Nanobody swaps against a DUF1492 domain-containing protein

The target was a DUF1492 domain-containing protein from Coprobacillaceae: MKNIMALTFRQKQEVLEQIFREYRRDKFNLKRLENKNFYPELNYGIVREGKQGYQSGKSKIEHYVEKKEELENKIDMFEEIVALLSEENQKIIIHEFMNQAPNNWWMDYYSRSTYYRMKSRAMEELLFYLNL

The starting nanobody, numbered sequentially along its chain, was: QVQLQESGGGLVQAGGSLRLSCAASGSDFIPVLMGWYRQAPGKEREQVAGILLADITEYADSVKGRFTISRDNDTVYLQMNSLKPEDTAVYYCAALPLLGPRPSDGYAYWGQGTQVTVSS

Backbone model:
Amino acid sequence: MKNIMALTFRQKQEVLEQIFREYRRDKFNLKRLENKNFYPELNYGIVREGKQGYQSGKSKIEHYVEKKEELENKIDMFEEIVALLSEENQKIIIHEFMNQAPNNWWMDYYSRSTYYRMKSRAMEELLFYLNL
Amino acid sequence: QVQLQESGGGLVQAGGSLRLSCAASGSDFIPVLMGWYRQAPGKEREQVAGILLADITEYADSVKGRFTISRDNDTVYLQMNSLKPEDTAVYYCAALPLLGPRPSDGYAYWGQGTQVTVSS
């Protein structure tokens, strides 16, 4: 398998829906990390590490920081890719996949056939910037 | 860095079955494409199966109907049924992350391989 198969419109939409579901989950998890006490073990005076008990919370603090940074970097990189889209395509992607706008948000502006062509192009541009 | 660990290879009689597994570790990426390749001695590495997000799958003609690829998050499986001696090869797991470097050969990460030997 050299390249991803040519995808139908529905397949492109399903792939992107899964990608954005993971993005929303990542955003939710980051918000949870930011709302928690950064040093829960230090707040309770918990000192563990098998030996000296120096900064036994140091590896936990480093682990927490690493997880948070990884999540932030993942989210930031994805948002930067969305920002590479043309303004028109970015608007379509944000409304359709990011902000969960009403299904018919476009109907005051476009015919159905015109809009679906525009959506297809927007999805193709985004997939091109993602390793798809 | 990302590491791929294959398991489930071994020796099996013709007509038998094996299930290969491949787990990704040390990764903060979403694998968008995962797949299996194989290489027999003296032959070029060939694609066996691939699986994309939304469970979109592709198979080499030589294994269609006998092999099934599936995934569970960061782990990919290859169920190999009705094995033939010509399926004997080292089987490699491969993955492409959604984000990160795009290598020229289409897959960013490869496992070390697991031997599958099918005796007649």

Every structure and every verdict on binding came from computed predictions, and none was measured.

The first trial changed Pro103 to Gly in the binder's CDR3. Predicted binding rose, and the variant replaced the starting design as the reference. Neither residue kept steady contact with the target, but nearby the binder's Leu98 gained packing against target Phe78, and its Arg102 formed a hydrogen bond to the backbone of target Asn131. Trading a rigid proline for a flexible glycine may have let the loop settle more closely.

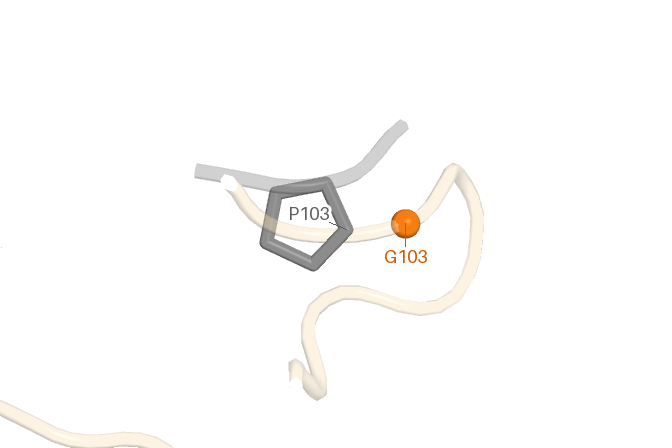
Pro103 to Gly, with the old binder laid onto the new pose, the old side chain gray, the new residue orange and no target residue (blue in other close-ups) near enough to draw. Only one of the repeated predictions is pictured each time, with dashes for its possible hydrogen bonds; the description keeps to bonds found in a majority of the models.

Trial 2 changed Ile56 to Val in CDR2. The swap was predicted to lower affinity sharply. Isoleucine had rested against target Leu7 and Gln11, whereas valine, one carbon shorter, kept only Gln11. The binder's Leu53 also lost touch with target Ile19. The extra carbon was probably needed to reach the hydrophobic Leu7, and Ile56 stayed.

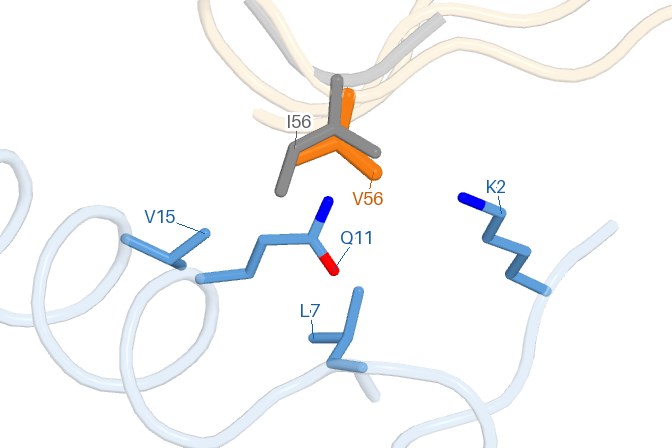
Ile56 to Val, shown with target Lys2, Leu7, Gln11 and Val15.

Trial 3 changed Leu53 to Phe, also in CDR2. With this swap in place, the binder outperformed the reference in predicted binding. Phenylalanine kept leucine's contacts with target Val15, Gln18 and Ile19 and extended them to Glu22. Elsewhere, the binder's Phe29 came against target Glu70 and Lys74, and its Leu52 against Met1. The broad ring seemed to cover more of this helix face while staying hydrophobic. Phe53 was carried forward.

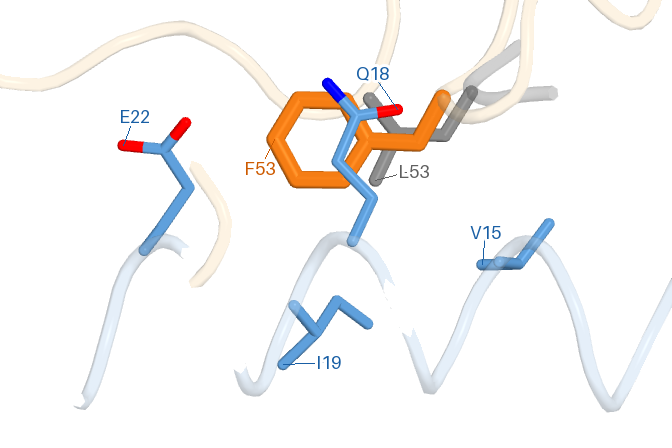
Leu53 to Phe, shown with target Val15, Gln18, Ile19 and Glu22.

Trial 4 combined Ile30 to Pro in CDR1 with Tyr59 to Met in CDR2. Predicted binding dropped steeply, and the complex could not be modelled with confidence. In the reference, Ile30 had only grazed target Glu22 and Arg25, and Tyr59 had made no lasting contact, so lost packing explained little. Proline might have distorted the CDR1 backbone, but the two swaps were not separated here. Neither was kept from this trial.

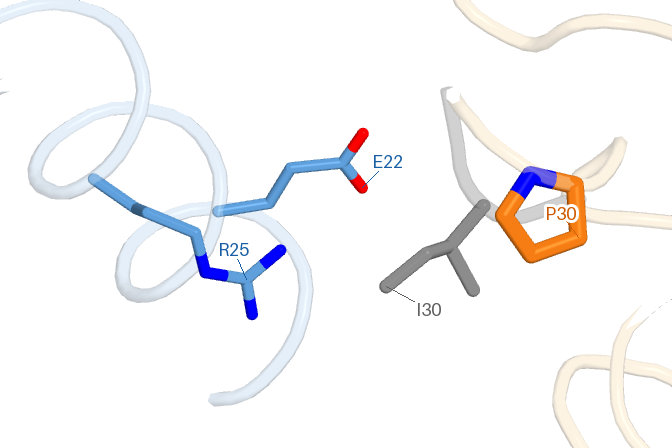
Ile30 to Pro, shown with target Glu22 and Arg25.

Trial 5 paired Phe53 to Met with Leu99 to Phe in CDR3. The variant was rated strongly affinity-lowering in the predictions. Methionine held target Gln18 and Ile19 but gave up Val15 and Glu22. At position 99, phenylalanine kept target Met77 and Phe78, lost Lys74, and reached Ile81 and Leu130. The binder also lost the contacts of its Phe29 with Glu70 and its Leu98 with Phe78. Thinner coverage at 53 or crowding at 99 could have been responsible, and the reference stood.

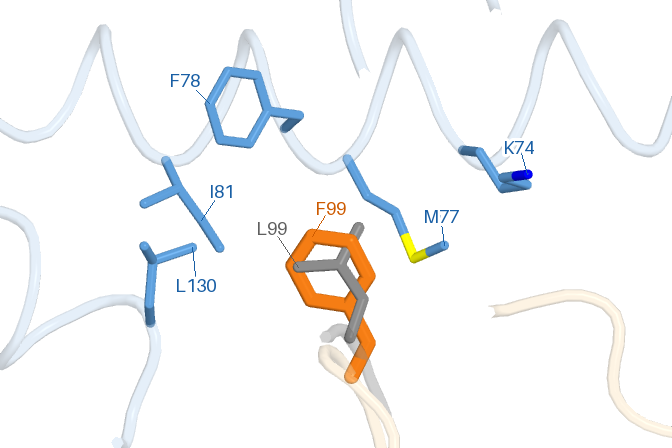
Leu99 to Phe, shown with target Lys74, Met77, Phe78, Ile81 and Leu130.

Trial 6 changed Phe53 to Ser. The binder fell far short of the reference in predicted binding, and no reliable pose emerged. A small hydroxyl side chain presumably could not replace a ring that had spanned target Val15, Gln18, Ile19 and Glu22, leaving the hydrophobic part of that surface uncovered. Phe53 remained.

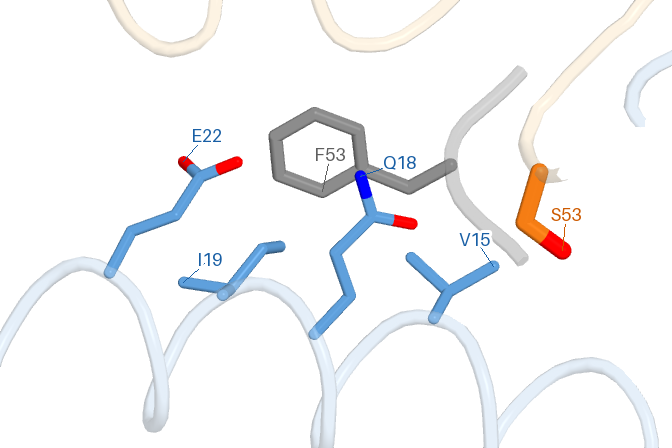
Phe53 to Ser, shown with target Val15, Gln18, Ile19 and Glu22.

Trial 7 made two CDR2 swaps, Leu52 to Glu and Ile56 to Tyr. Modelled binding dropped heavily, with no dependable placement on the target. Leu52 had lain against target Met1 and Val15, and Ile56 against Met1, Leu7 and Gln11. Burying a negative charge among nonpolar side chains is costly, and tyrosine may have been too bulky for the isoleucine site. Either could have caused the loss, and both were discarded.

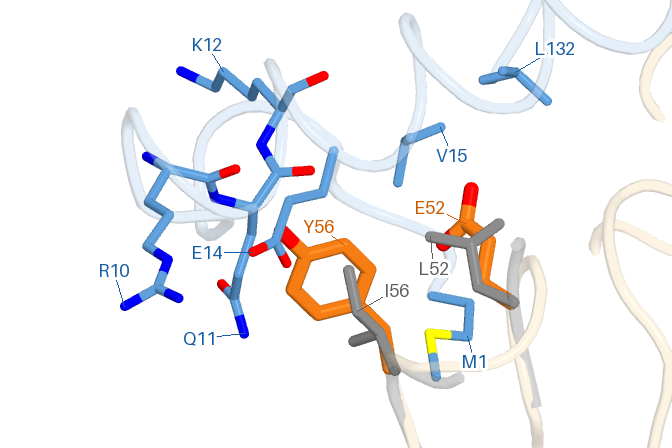
Leu52 to Glu and Ile56 to Tyr, with the variant laid onto the earlier design's pose near target Met1, Gln11, Glu14, Val15 and Leu132.

Trial 8 combined Gly50 to Ala with Tyr59 to Met, both in CDR2. The pair was predicted to enhance affinity and became part of the reference. Glycine had brushed target Met1, and alanine brushed both Met1 and Ile4. Met59 lightly touched target Met1, where tyrosine had made no steady contact. Around them, the binder's Leu33 gained Ile4, its framework Gln47 gained Met1, and its Leu52 exchanged Met1 for Met5.

The target's nonpolar N-terminal segment appeared to sit more snugly, although neither swap could be credited alone. The result also showed that Met59 was tolerable in this setting, which pointed suspicion toward Pro30 in trial 4.

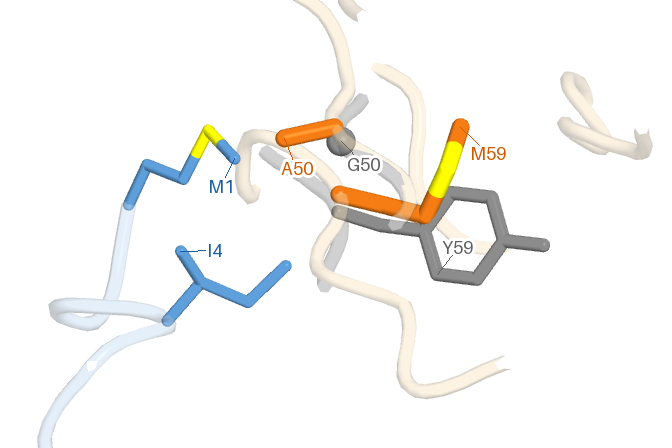
Gly50 to Ala and Tyr59 to Met, shown with target Met1 and Ile4.

Trial 9 changed Leu52 to Met. With methionine in place, the binder underperformed the reference in the predictions. Both side chains contacted target Ile4, Met5, Leu7 and Val15, so the direct contacts did not explain the difference. The binder's Arg102 gained a hydrogen bond to the backbone of target Leu130, but its Gln47 lost Met1, and its Glu58 lost Met1 and Ile4. Branched leucine may have supported the N-terminal segment better than flexible methionine, and it was retained.

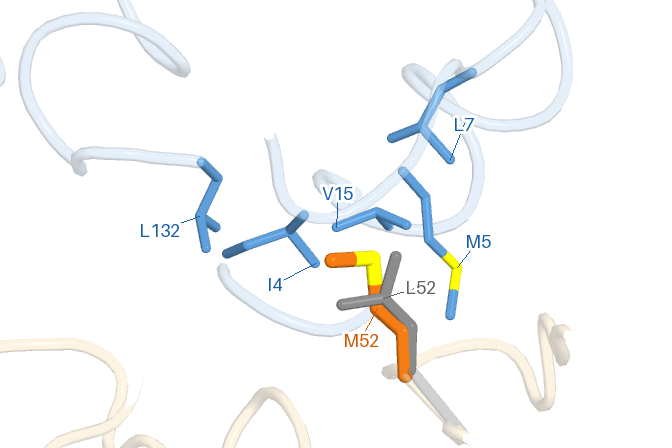
Leu52 to Met, shown with target Ile4, Met5, Leu7, Val15 and Leu132.

Trial 10 paired Phe29 to Lys in CDR1 with Ile56 to Arg. Computed binding dropped by a wide margin, and the pose was uncertain. Phe29 had leaned on target Glu70 and Lys74, and Ile56 on Leu7 and Gln11. Both swaps put long, positively charged chains where hydrophobic ones had packed, which plausibly spoiled the fit, though their shares of the loss were unknown. The reference was unchanged.

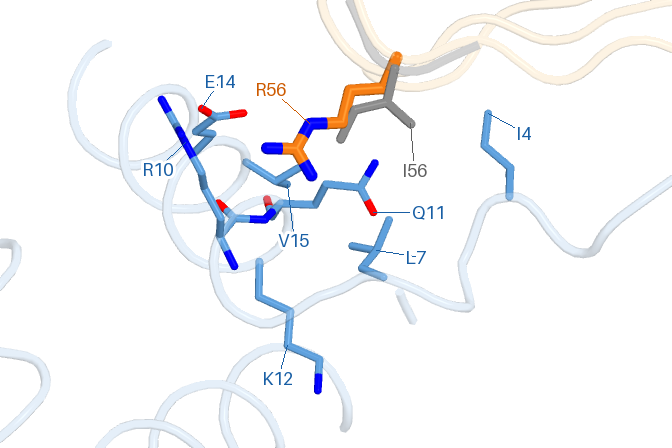
Ile56 to Arg, with the variant laid onto the earlier design's pose near target Leu7, Arg10, Gln11, Lys12, Glu14 and Val15.

Trial 11 changed Ile56 to Asn alone. The swap was predicted to be severely affinity-lowering and left no trustworthy model of the complex. Asparagine is only a little smaller than isoleucine, but its polar amide was probably a poor partner for target Leu7. Together with the valine result, this suggested that the site beside Leu7 and Gln11 needed both reach and hydrophobicity. Ile56 was kept.

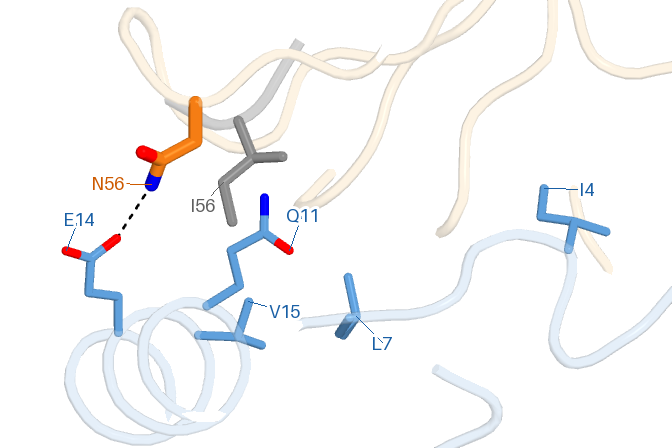
Ile56 to Asn, shown with target Ile4, Leu7, Gln11, Glu14 and Val15.

Trial 12 combined Ile56 to Leu with Leu99 to Pro. The variant trailed the reference by far in predicted binding and could not be placed confidently. Leucine branches differently from isoleucine and may have fitted less well against target Leu7 and Gln11. Proline at 99 removed a side chain that had reached target Lys74, Met77 and Phe78, and would also have constrained CDR3. Both swaps were dropped, without showing whether Leu56 alone was tolerable.

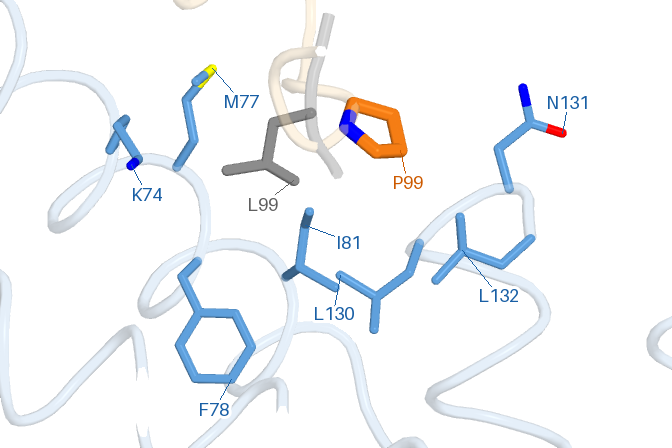
Leu99 to Pro, shown with target Lys74, Met77, Phe78, Ile81 and Leu130.

Trial 13 changed Phe53 to Gln. Predicted binding fell a long way, again without a credible pose. In this reference the ring had covered target Gln18, Ile19 and Glu22. Glutamine offered more length than serine and could in principle hydrogen-bond to the polar residues there, so its poor showing suggested that nonpolar surface mattered as well as reach. Phenylalanine stayed.

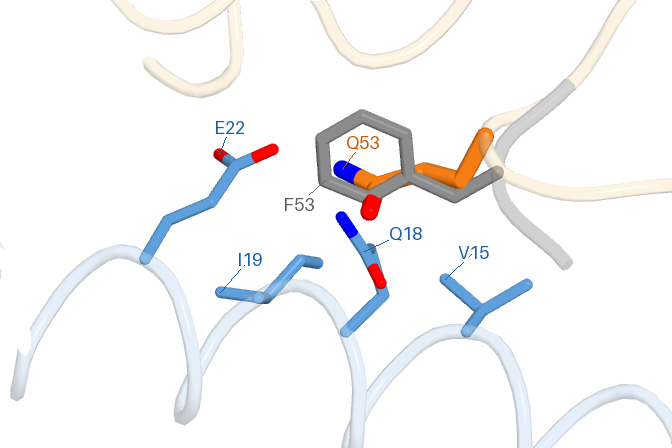
Phe53 to Gln, shown with target Val15, Gln18, Ile19 and Glu22.

Trial 14 paired Ile51 to Tyr in CDR2 with Leu98 to Val in CDR3. The predictions classed the variant as markedly affinity-lowering, and it was set aside. Tyrosine lost isoleucine's faint contact with target Ile4. Leu98 had nestled among target Ile19, Phe78 and Leu130, whereas valine only skimmed Ile19 and Leu130.

The pose also moved. The binder's Val32 gained target Ile19 and its Leu33 exchanged Ile4 for Met1, while its Leu52 lost Met5 and its Glu58 lost Ile4. An underfilled hydrophobic patch at 98 was a plausible cause, but the bulky tyrosine could also have disturbed CDR2.

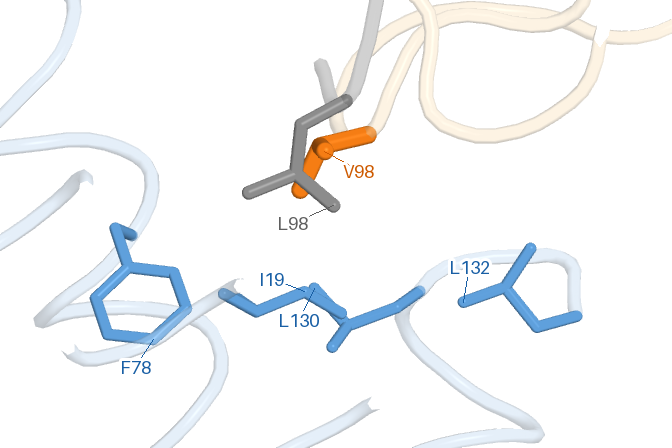
Leu98 to Val, shown with target Ile19, Phe78, Leu130 and Leu132.

Trial 15 changed Ala54 to Gln in CDR2. The binder greatly underperformed the reference in modelled binding, and the swap was not kept. Alanine had sat against target Glu14 and Val15, with a backbone hydrogen bond to Gln18. Glutamine made no stable contact, and the binder shifted. Its Ala50, Leu52 and Phe53 picked up target Met5, Leu132 and Val15, respectively, while its Val32, Gln47 and Leu52 lost Leu132, Met1 and Ile4. The longer side chain probably kept the loop from approaching the helix.

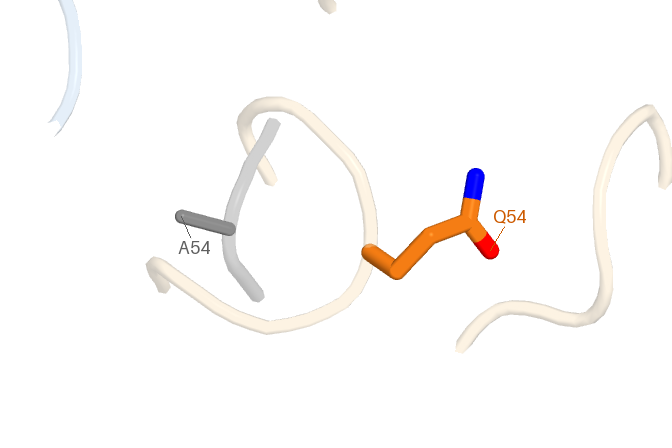
Ala54 to Gln, with the old binder laid onto the new pose and no target residue near enough to draw.

The best design overall came from trial 8 and carried Gly50 to Ala, Leu53 to Phe, Tyr59 to Met and Pro103 to Gly. It had a confidently modelled interface and far better predicted binding than the start. Its sequence was: QVQLQESGGGLVQAGGSLRLSCAASGSDFIPVLMGWYRQAPGKEREQVAAILFADITEMADSVKGRFTISRDNDTVYLQMNSLKPEDTAVYYCAALPLLGPRGSDGYAYWGQGTQVTVSS

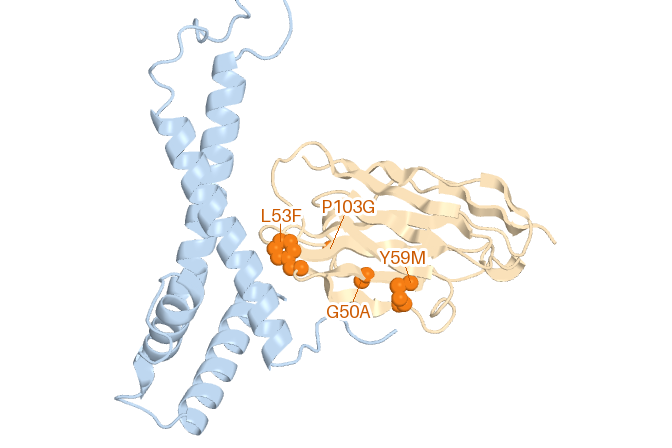
The whole final complex, with the target pale blue, the binder pale orange and the side chains that differ from the start as orange spheres.

The predictions favored closely fitted hydrophobic side chains in the binder's CDR2. These were leucine at 52 against target Ile4, Met5, Leu7 and Val15, phenylalanine at 53 across Gln18, Ile19 and Glu22, and isoleucine at 56 against Leu7 and Gln11. Position 54 suited a small alanine, whose backbone could hydrogen-bond to target Gln18. Ala50 and Met59 helped as a pair near the target's N-terminus, which the binder's Leu33, Gln47 and Glu58 also contacted.

In CDR3, the favored design had Leu98 against target Ile19, Phe78 and Leu130, Leu99 against Lys74, Met77 and Phe78, and a flexible Gly103 beside the Arg102 that bonded to the backbone of target Asn131. In CDR1, Phe29 lay on target Glu70 and Lys74, Val32 touched Leu132, and Asp28 formed a salt bridge with Lys67. Apart from Gly103, none of these was tested by a single swap.

The predictions argued most clearly against polar side chains at 53 and 56, shortening 56, a long side chain at 54 and, less strongly, methionine at 52. Charges at 29, 52 or 56, prolines at 30 or 99, larger rings at 51, 56 or 99, and valine at 98 appeared only in double swaps that fared poorly, so the case for avoiding them was less certain.